Biochemist: The target is a carboxypeptidase regulatory-like domain-containing protein from Planctomycetia, with this sequence: MVCGCGPKAPYDLAPVSGVVTLDGEPLAGGVVSFQPRADGDVAPGPGSTGRCDKSGQFTLQTIKGEPGAVVGAHHVRIYSHSSDQPVASDDDRAGAPRERVPARYNYQSDLTADVPAAGIEQLQYDLKTEASGDES

The starting minibinder is: SLIEQLIEVLEYIYDHLSKEIQKIFQALKNAVKKGDKTAIKSYLQQLRAAVKAEIAALAAADDDDEDAEKYELYLYYILSLIDDILEELKKQ

Folding the sequences together gives this model.
């Protein structure tokens, strides 16, 4: 069809989409970041981001605007959009937005994803504000 | 490297960056050139704070402009890169 496709990327991309919830509610406006992990001496490709819609659903694009994410292992970080909640205190500067997603999913994230060549269409992240083990 | 990726993204959107972020970015580039790990860590922390503030400013504007939404996604990616780099530096 009519598409001025450019040259092939030096890395393999696959479609990635999914959904994010926080305490069972869609993380509307949240941002998902996939950063490919280096595999030995091979330089990783570009990272990918996606914004969650009203249903918490996201679709990734590379930072170059290409659909999907690099095939392979990724380090994942998930952020809420800017907070509209009243905030009495700040972590850094006055006026900084309050992050609703706990640090264990972003600043201190150990979340990972393995993107297969076929891609992932229903990736699911069920985030919790409570870290305690009172849920099974 | 992750620092090289960070510099590349910041250069790509340089003209959209606030003057504060541009200033910190220039200082970061100089520290990287010198290999000054202490300065690199310090400027990354400053950059992280400035990027978070820019994200807050975009959210306060409540602008559904496509360019602003794309810029915000870049800022979140930059934030993620900074956090990855700072995490790696902690292992030293």
């Amino acid at each position: 069809m009519v598409c001025g496709c450019g040259p092939k990327a030096p890395y393999d991309l696959a479609p990635v989409s999914g959904v994010v919830t926080l305490d069972g509610e869609p993380l509307a406006g949240g941002v998902v970041s996939f950063q490919p992990r280096a595999d030995g001496d091979v330089a990783p490709g570009p990272g990918s981001t996606g914004r969650c819609d009203k249903s918490g659903q996201f679709t990734l694009q590379t930072i170059k605007g290409e659909p999907g994410a690099v095939v392979g292992a990724h380090h994942v970080r998930i952020y809420s959009h800017s907070s509209d909640q009243p905030v009495a205190s700040d972590d850094d500067r006055a006026g900084a937005p309050r992050e609703r997603v706990p640090a264990r999913y972003n600043y201190q994230s150990d979340l990972t994803a393995d993107v297969p060549a076929a891609g992932i269409e229903q990736l699911q992240y069920d985030l919790k504000t409570e870290a305690s083990g009172d849920e099974s | 490297s992750l620092i090289e990726q960070l510099i590349e993204v910041l250069e790509y959107i340089y003209d959209h960056l606030s003057k504060e972020i541009q200033k910190i970015f220039q200082a970061l580039k100089n520290a990287v050139k010198k290999g000054d790990k202490t300065a690199i860590k310090s400027y990354l922390q400053q950059l992280r704070a400035a990027v978070k503030a820019e994200i807050a400013a975009l959210a306060a504007a409540d602008d559904d402009d496509e360019d602003a939404e794309k810029y915000e996604l870049y800022l979140y990616y930059i934030l993620s890169l900074i956090d990855d780099i700072l995490e790696e530096l902690k292992k030293q």

Where do they meet?

Structural biologist: Mainly binder helix 4 lies across target strands carrying V31, S33, Q35, T49, R51, H75, R77 and Y79. Helices 1 and 3 flank it, and target loops bearing I63, H81, P97 and Y107 border the site. All structures and binding effects here are model predictions, not experimental findings.

Biochemist: What happens with E72W, L73A and Y76F?

Structural biologist: Predicted binding is much weaker. Tryptophan replaces a salt bridge to target R51 with packing, alanine gives up target V31 and R51, and phenylalanine keeps target V31 but trades Y79 for H81. The pose shifts, and no single mutation can be blamed.

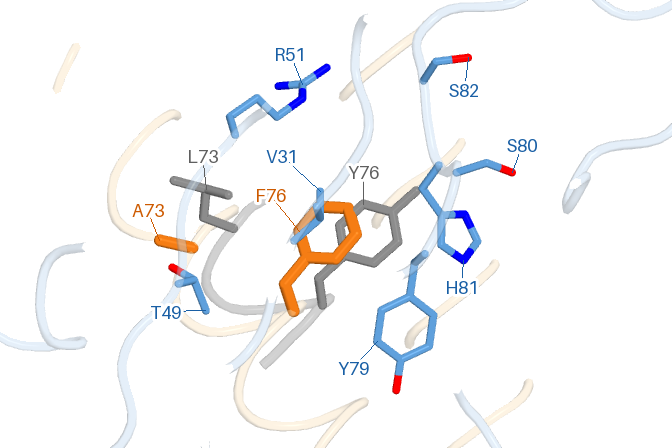
Y76F and L73A near target V31, T49, R51, Y79 and H81, with old side chains gray, new ones orange and target residues blue. These views use one predicted model apiece and draw its polar contacts as dashes; a bond that most other predictions lack is treated as absent in the text.

Biochemist: And A59L, E72D and D83S?

Structural biologist: They leave predicted binding about the same. Leucine moves from target S82 to H81, while aspartate keeps the R51 salt bridge and hydrogen-bonds to H81. Serine loses most contact with target R77, Y79 and Y107, so gains and losses may cancel.

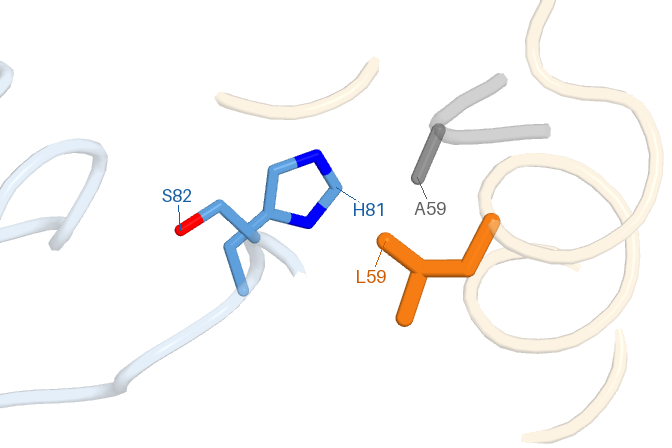
A59L beside target H81 and S82.

Biochemist: What about L79F, S80V and E87K?

Structural biologist: Binding is predicted to be far weaker. In helix 4, phenylalanine leaves target Y79 for Y107, and valine cannot make serine's hydrogen bond to target S33. Lysine loses the salt bridge to target R77, putting a positive charge where an acid presumably suited.

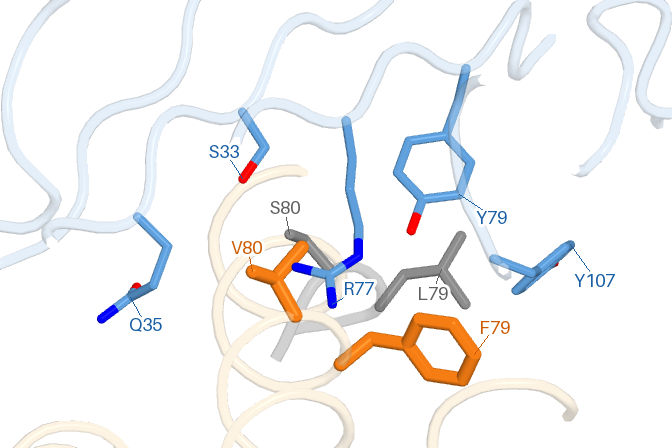
S80V and L79F with target S33, Q35, R77, Y79 and Y107.

Biochemist: L81K on its own?

Structural biologist: Predicted binding weakens. Leucine packs against target Q35, whereas lysine hydrogen-bonds to it. The pose shifts, and binder Y77 loses its hydrogen bonds to target Q35 and the G47 backbone. Nonpolar packing seems to seat this helix better.

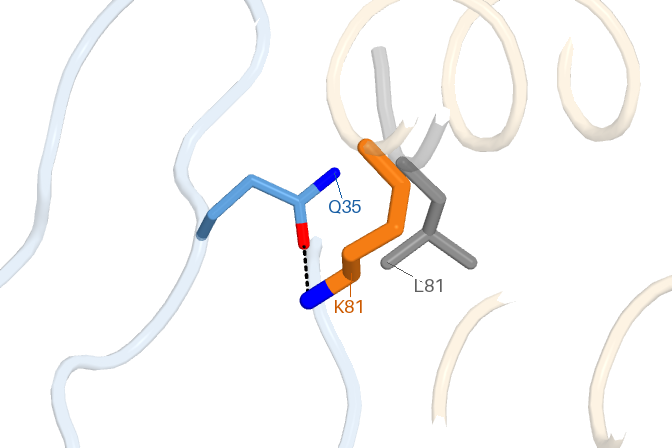
L81K next to target Q35.

Biochemist: How do K52E and Y74R fare?

Structural biologist: There is little change in predicted binding. Arginine preserves tyrosine's hydrogen bond to the backbone of target I63, so the ring appears dispensable. Binder position 52, in helix 3, goes from no steady contact to merely grazing target H81.

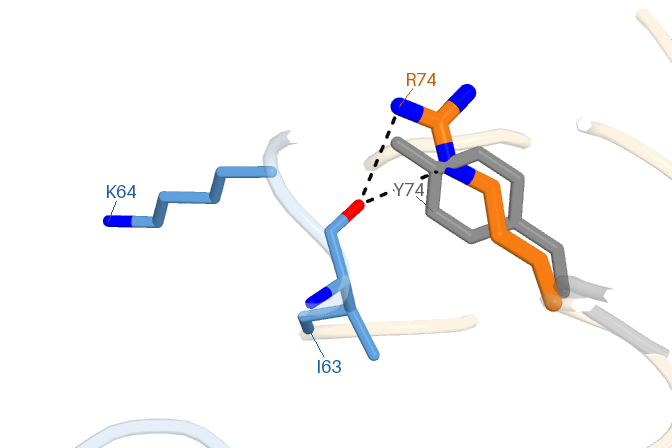
Y74R near target I63 and K64.

Biochemist: Then N30Q, A56S and D83E?

Structural biologist: Predicted binding holds steady. Binder position 30, in helix 2, stays off the interface, and serine loosens the contact with target P97. Glutamate still lies against target R77 and Y107, while binder S80 takes over the hydrogen bond to target Y79.

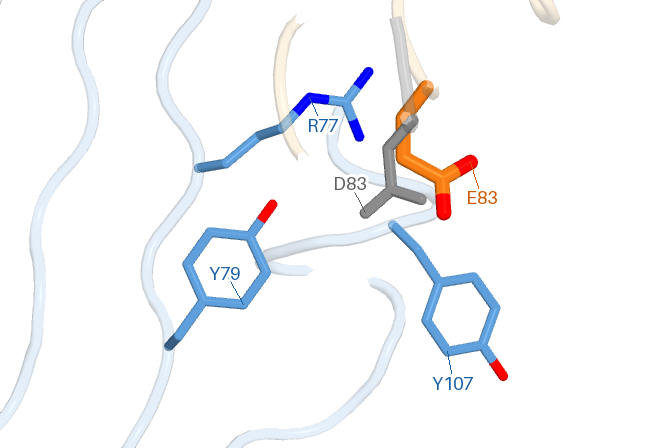
D83E with target R77, Y79 and Y107.

Biochemist: What do A59I and Y76E do?

Structural biologist: They make predicted binding much weaker. Isoleucine loses target S82. Glutamate keeps target V31 and hydrogen-bonds to T49, but abandons Y79, and the pose shifts. A charge probably substitutes poorly for a ring on this hydrophobic patch, though the pair is not separated.

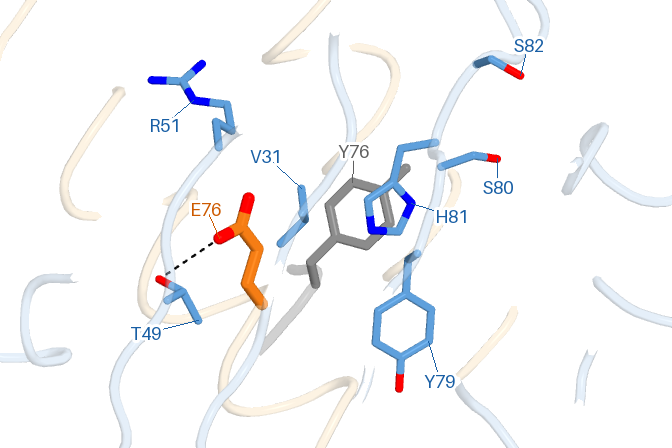
Y76E among target V31, T49, R51, Y79 and H81.

Biochemist: And the variant with R48K, A59V and L73F?

Structural biologist: Its predicted binding is weaker. Lysine retains target Y107, and valine only brushes S82. Phenylalanine leaves target V31 and R51 for T49, while binder E72 loses its salt bridge. The bulkier ring may disturb this end of helix 4.

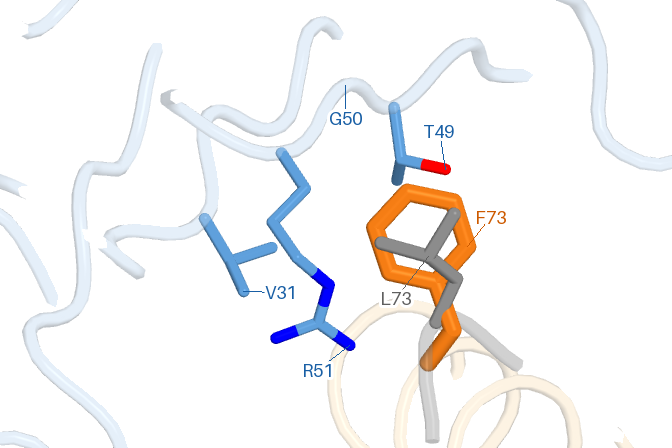
L73F near target V31, T49 and R51.

Biochemist: How about A59M with S80L?

Structural biologist: Predicted binding is essentially unchanged. Methionine reaches target H81 and R98. Leucine exchanges the hydrogen bond to target S33 for packing on S33, Q35, H75 and R77, while binder D84 loses its salt bridge. Added packing may offset the polar losses.

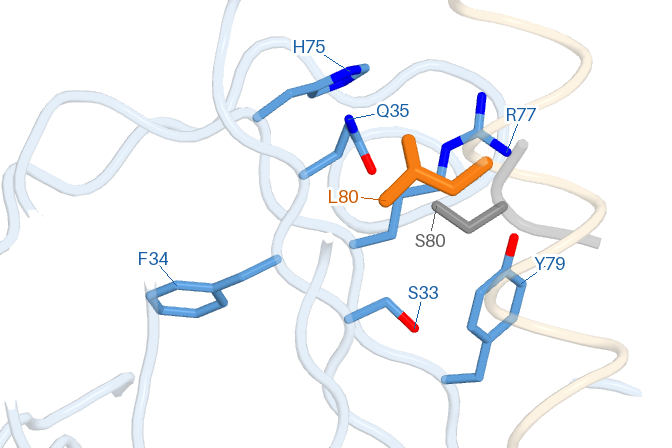
S80L with target S33, Q35, H75, R77 and Y79.

Biochemist: K52T, E69D and L79Y?

Structural biologist: The model predicts weaker binding. Threonine and aspartate hardly contact the target. The new tyrosine, like phenylalanine earlier, leaves target Y79 for Y107, and the pose shifts. Aromatic rings may fit binder position 79 poorly.

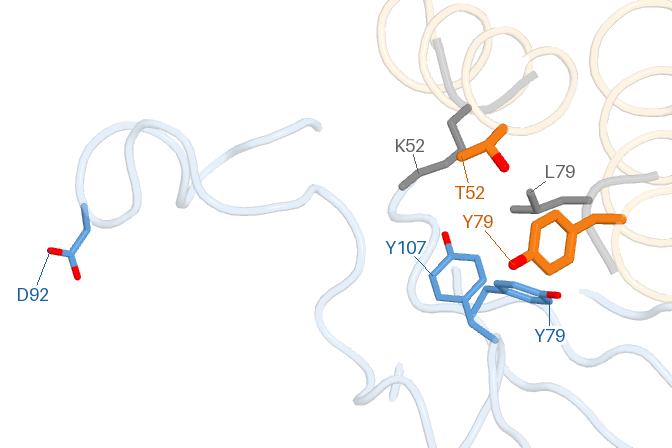
L79Y and K52T with target Y79, D92 and Y107.

Biochemist: What comes of L6R, E72S and L73A?

Structural biologist: Predicted binding is stronger, and this variant replaces the start as the current lead. Arginine, in helix 1, grazes target P36, where leucine had no steady contact. Serine turns the salt bridge with target R51 into a hydrogen bond, and alanine releases V31 and R51. The pose shifts, bringing binder L2, Q5 and V9 against target A38, A43 and P46. That added surface may explain the gain. L73A also appeared in a variant with much weaker predicted binding, so context matters.

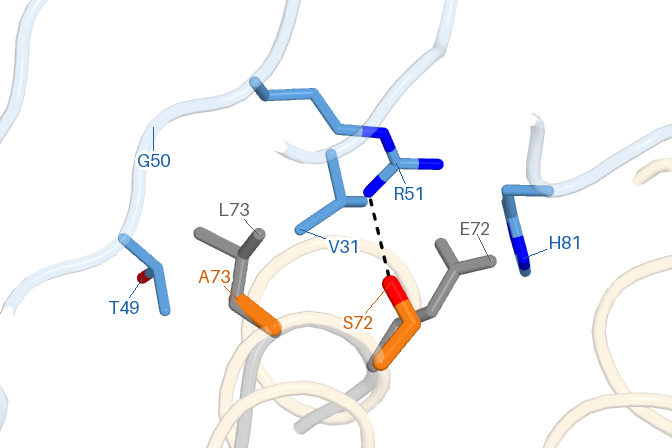
E72S and L73A near target V31, T49, R51 and H81.

Biochemist: From there, L79I and S80Q?

Structural biologist: Predicted binding is weaker than the current lead's. Isoleucine leaves target Y79 for Y107. Glutamine keeps serine's hydrogen bond to target S33 and reaches the H75 backbone, but binder D84 and E87 lose their salt bridges to target R77, while binder D83 gains one. The longer side chain may disrupt that network.

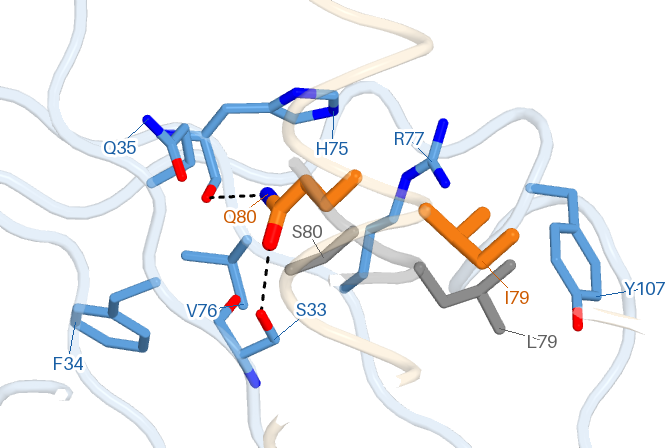
S80Q and L79I with target S33, Q35, H75, R77 and Y107.

Biochemist: And A59V alone?

Structural biologist: It strengthens predicted binding and joins the current lead. From helix 3, alanine only skims the target's H81 to S83 loop, whereas valine packs against H81, plausibly filling a small gap. Its earlier appearance came with other mutations and before the pose change.

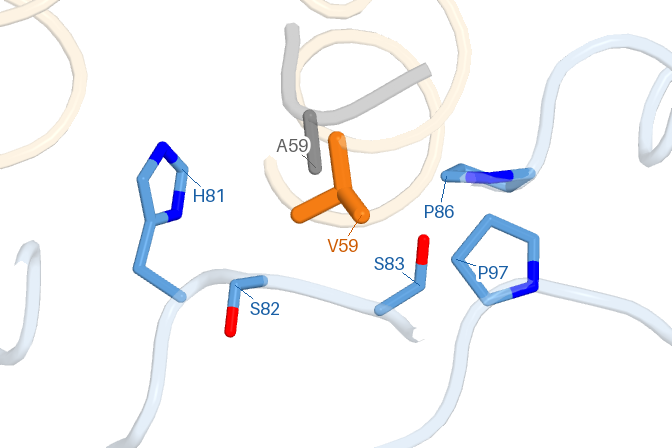
A59V beside target H81, S82, S83 and P97.

Biochemist: What about Y77D with L79M?

Structural biologist: Stronger binding is predicted, so both enter the current lead. Aspartate keeps contact with target G47 and I63, but loses T49 and tyrosine's hydrogen bonds. Flexible methionine retains target Y79, as leucine does, and adds Y107. Binder R6 also gains a hydrogen bond to the target P36 backbone, though binder E87 loses its salt bridge. Neither mutation can take sole credit.

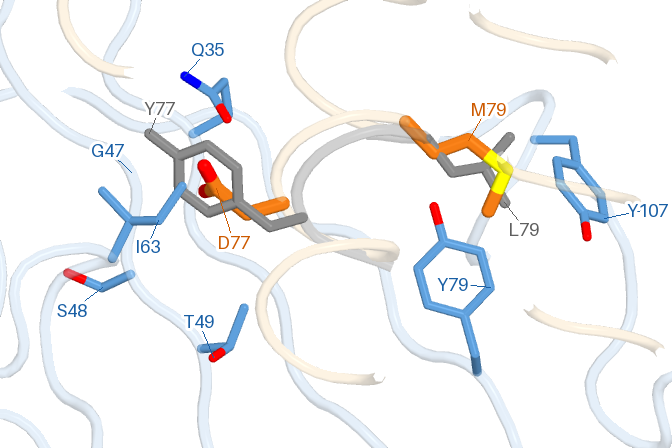
Y77D and L79M with target Q35, G47, T49, I63, Y79 and Y107.

Biochemist: What does Y12R do?

Structural biologist: Predicted binding becomes far weaker. Tyrosine, in helix 1, packs against target K64, while arginine finds no steady partner. Binder L2 and V9 also lose target A43 and P46. Repulsion from the lysine, along with loss of the ring, may loosen this helix.

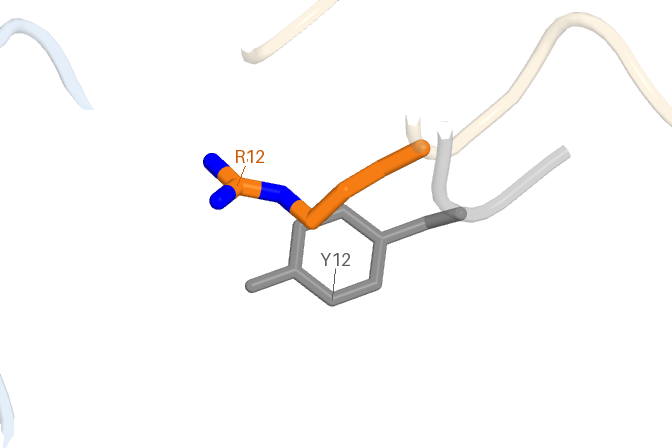
Y12R, with the old binder laid onto the new pose and no target residue close enough to draw.

Biochemist: And V59T with D77T?

Structural biologist: Together they give weaker predicted binding. In the current lead, valine touches target H81, S82, S83 and P97, but threonine keeps only the first two. Binder position 77 retains target G47 and I63, so replacing valine's methyl with a hydroxyl is the likelier cause.

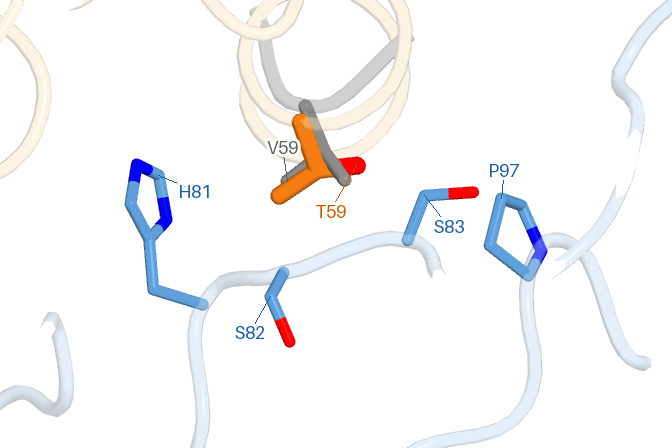
V59T beside target H81, S82, S83 and P97.

Biochemist: Which design is best overall?

Structural biologist: The one carrying L6R, A59V, E72S, L73A, Y77D and L79M. Its predicted binding is far stronger than the start's, with a confidently modelled interface: SLIEQRIEVLEYIYDHLSKEIQKIFQALKNAVKKGDKTAIKSYLQQLRAAVKAEIAALVAADDDDEDAEKYSAYLYDIMSLIDDILEELKKQ

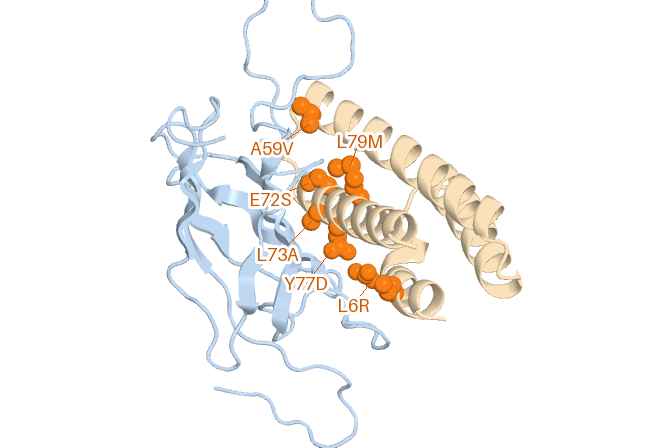
The final complex, with the target pale blue, the binder pale orange and side chains that differ from the start as orange spheres.

Biochemist: So what does this target want from a binder?

Structural biologist: The predictions favor helix 4 across the strands, with tyrosine at binder position 76 on target V31, Y79 and H81, methionine at 79 spanning target Y79 and Y107, and leucine at 81 on target Q35. Binder S80 hydrogen-bonds to target S33, and binder D84 supplies an acid for target R77. Small residues at binder positions 72 and 73 accompany a pose that engages helix 1, where R6 meets the target P36 backbone and Y12 rests on target K64. Helix 3 benefits from valine at 59 against the target H81 loop.

They disfavor arginine at binder position 12 and lysine at 81. Less certainly, since these mutations came in combinations, avoid replacing binder Y76, putting rings at 73 or 79, threonine at 59, or lysine at 87 near target R77.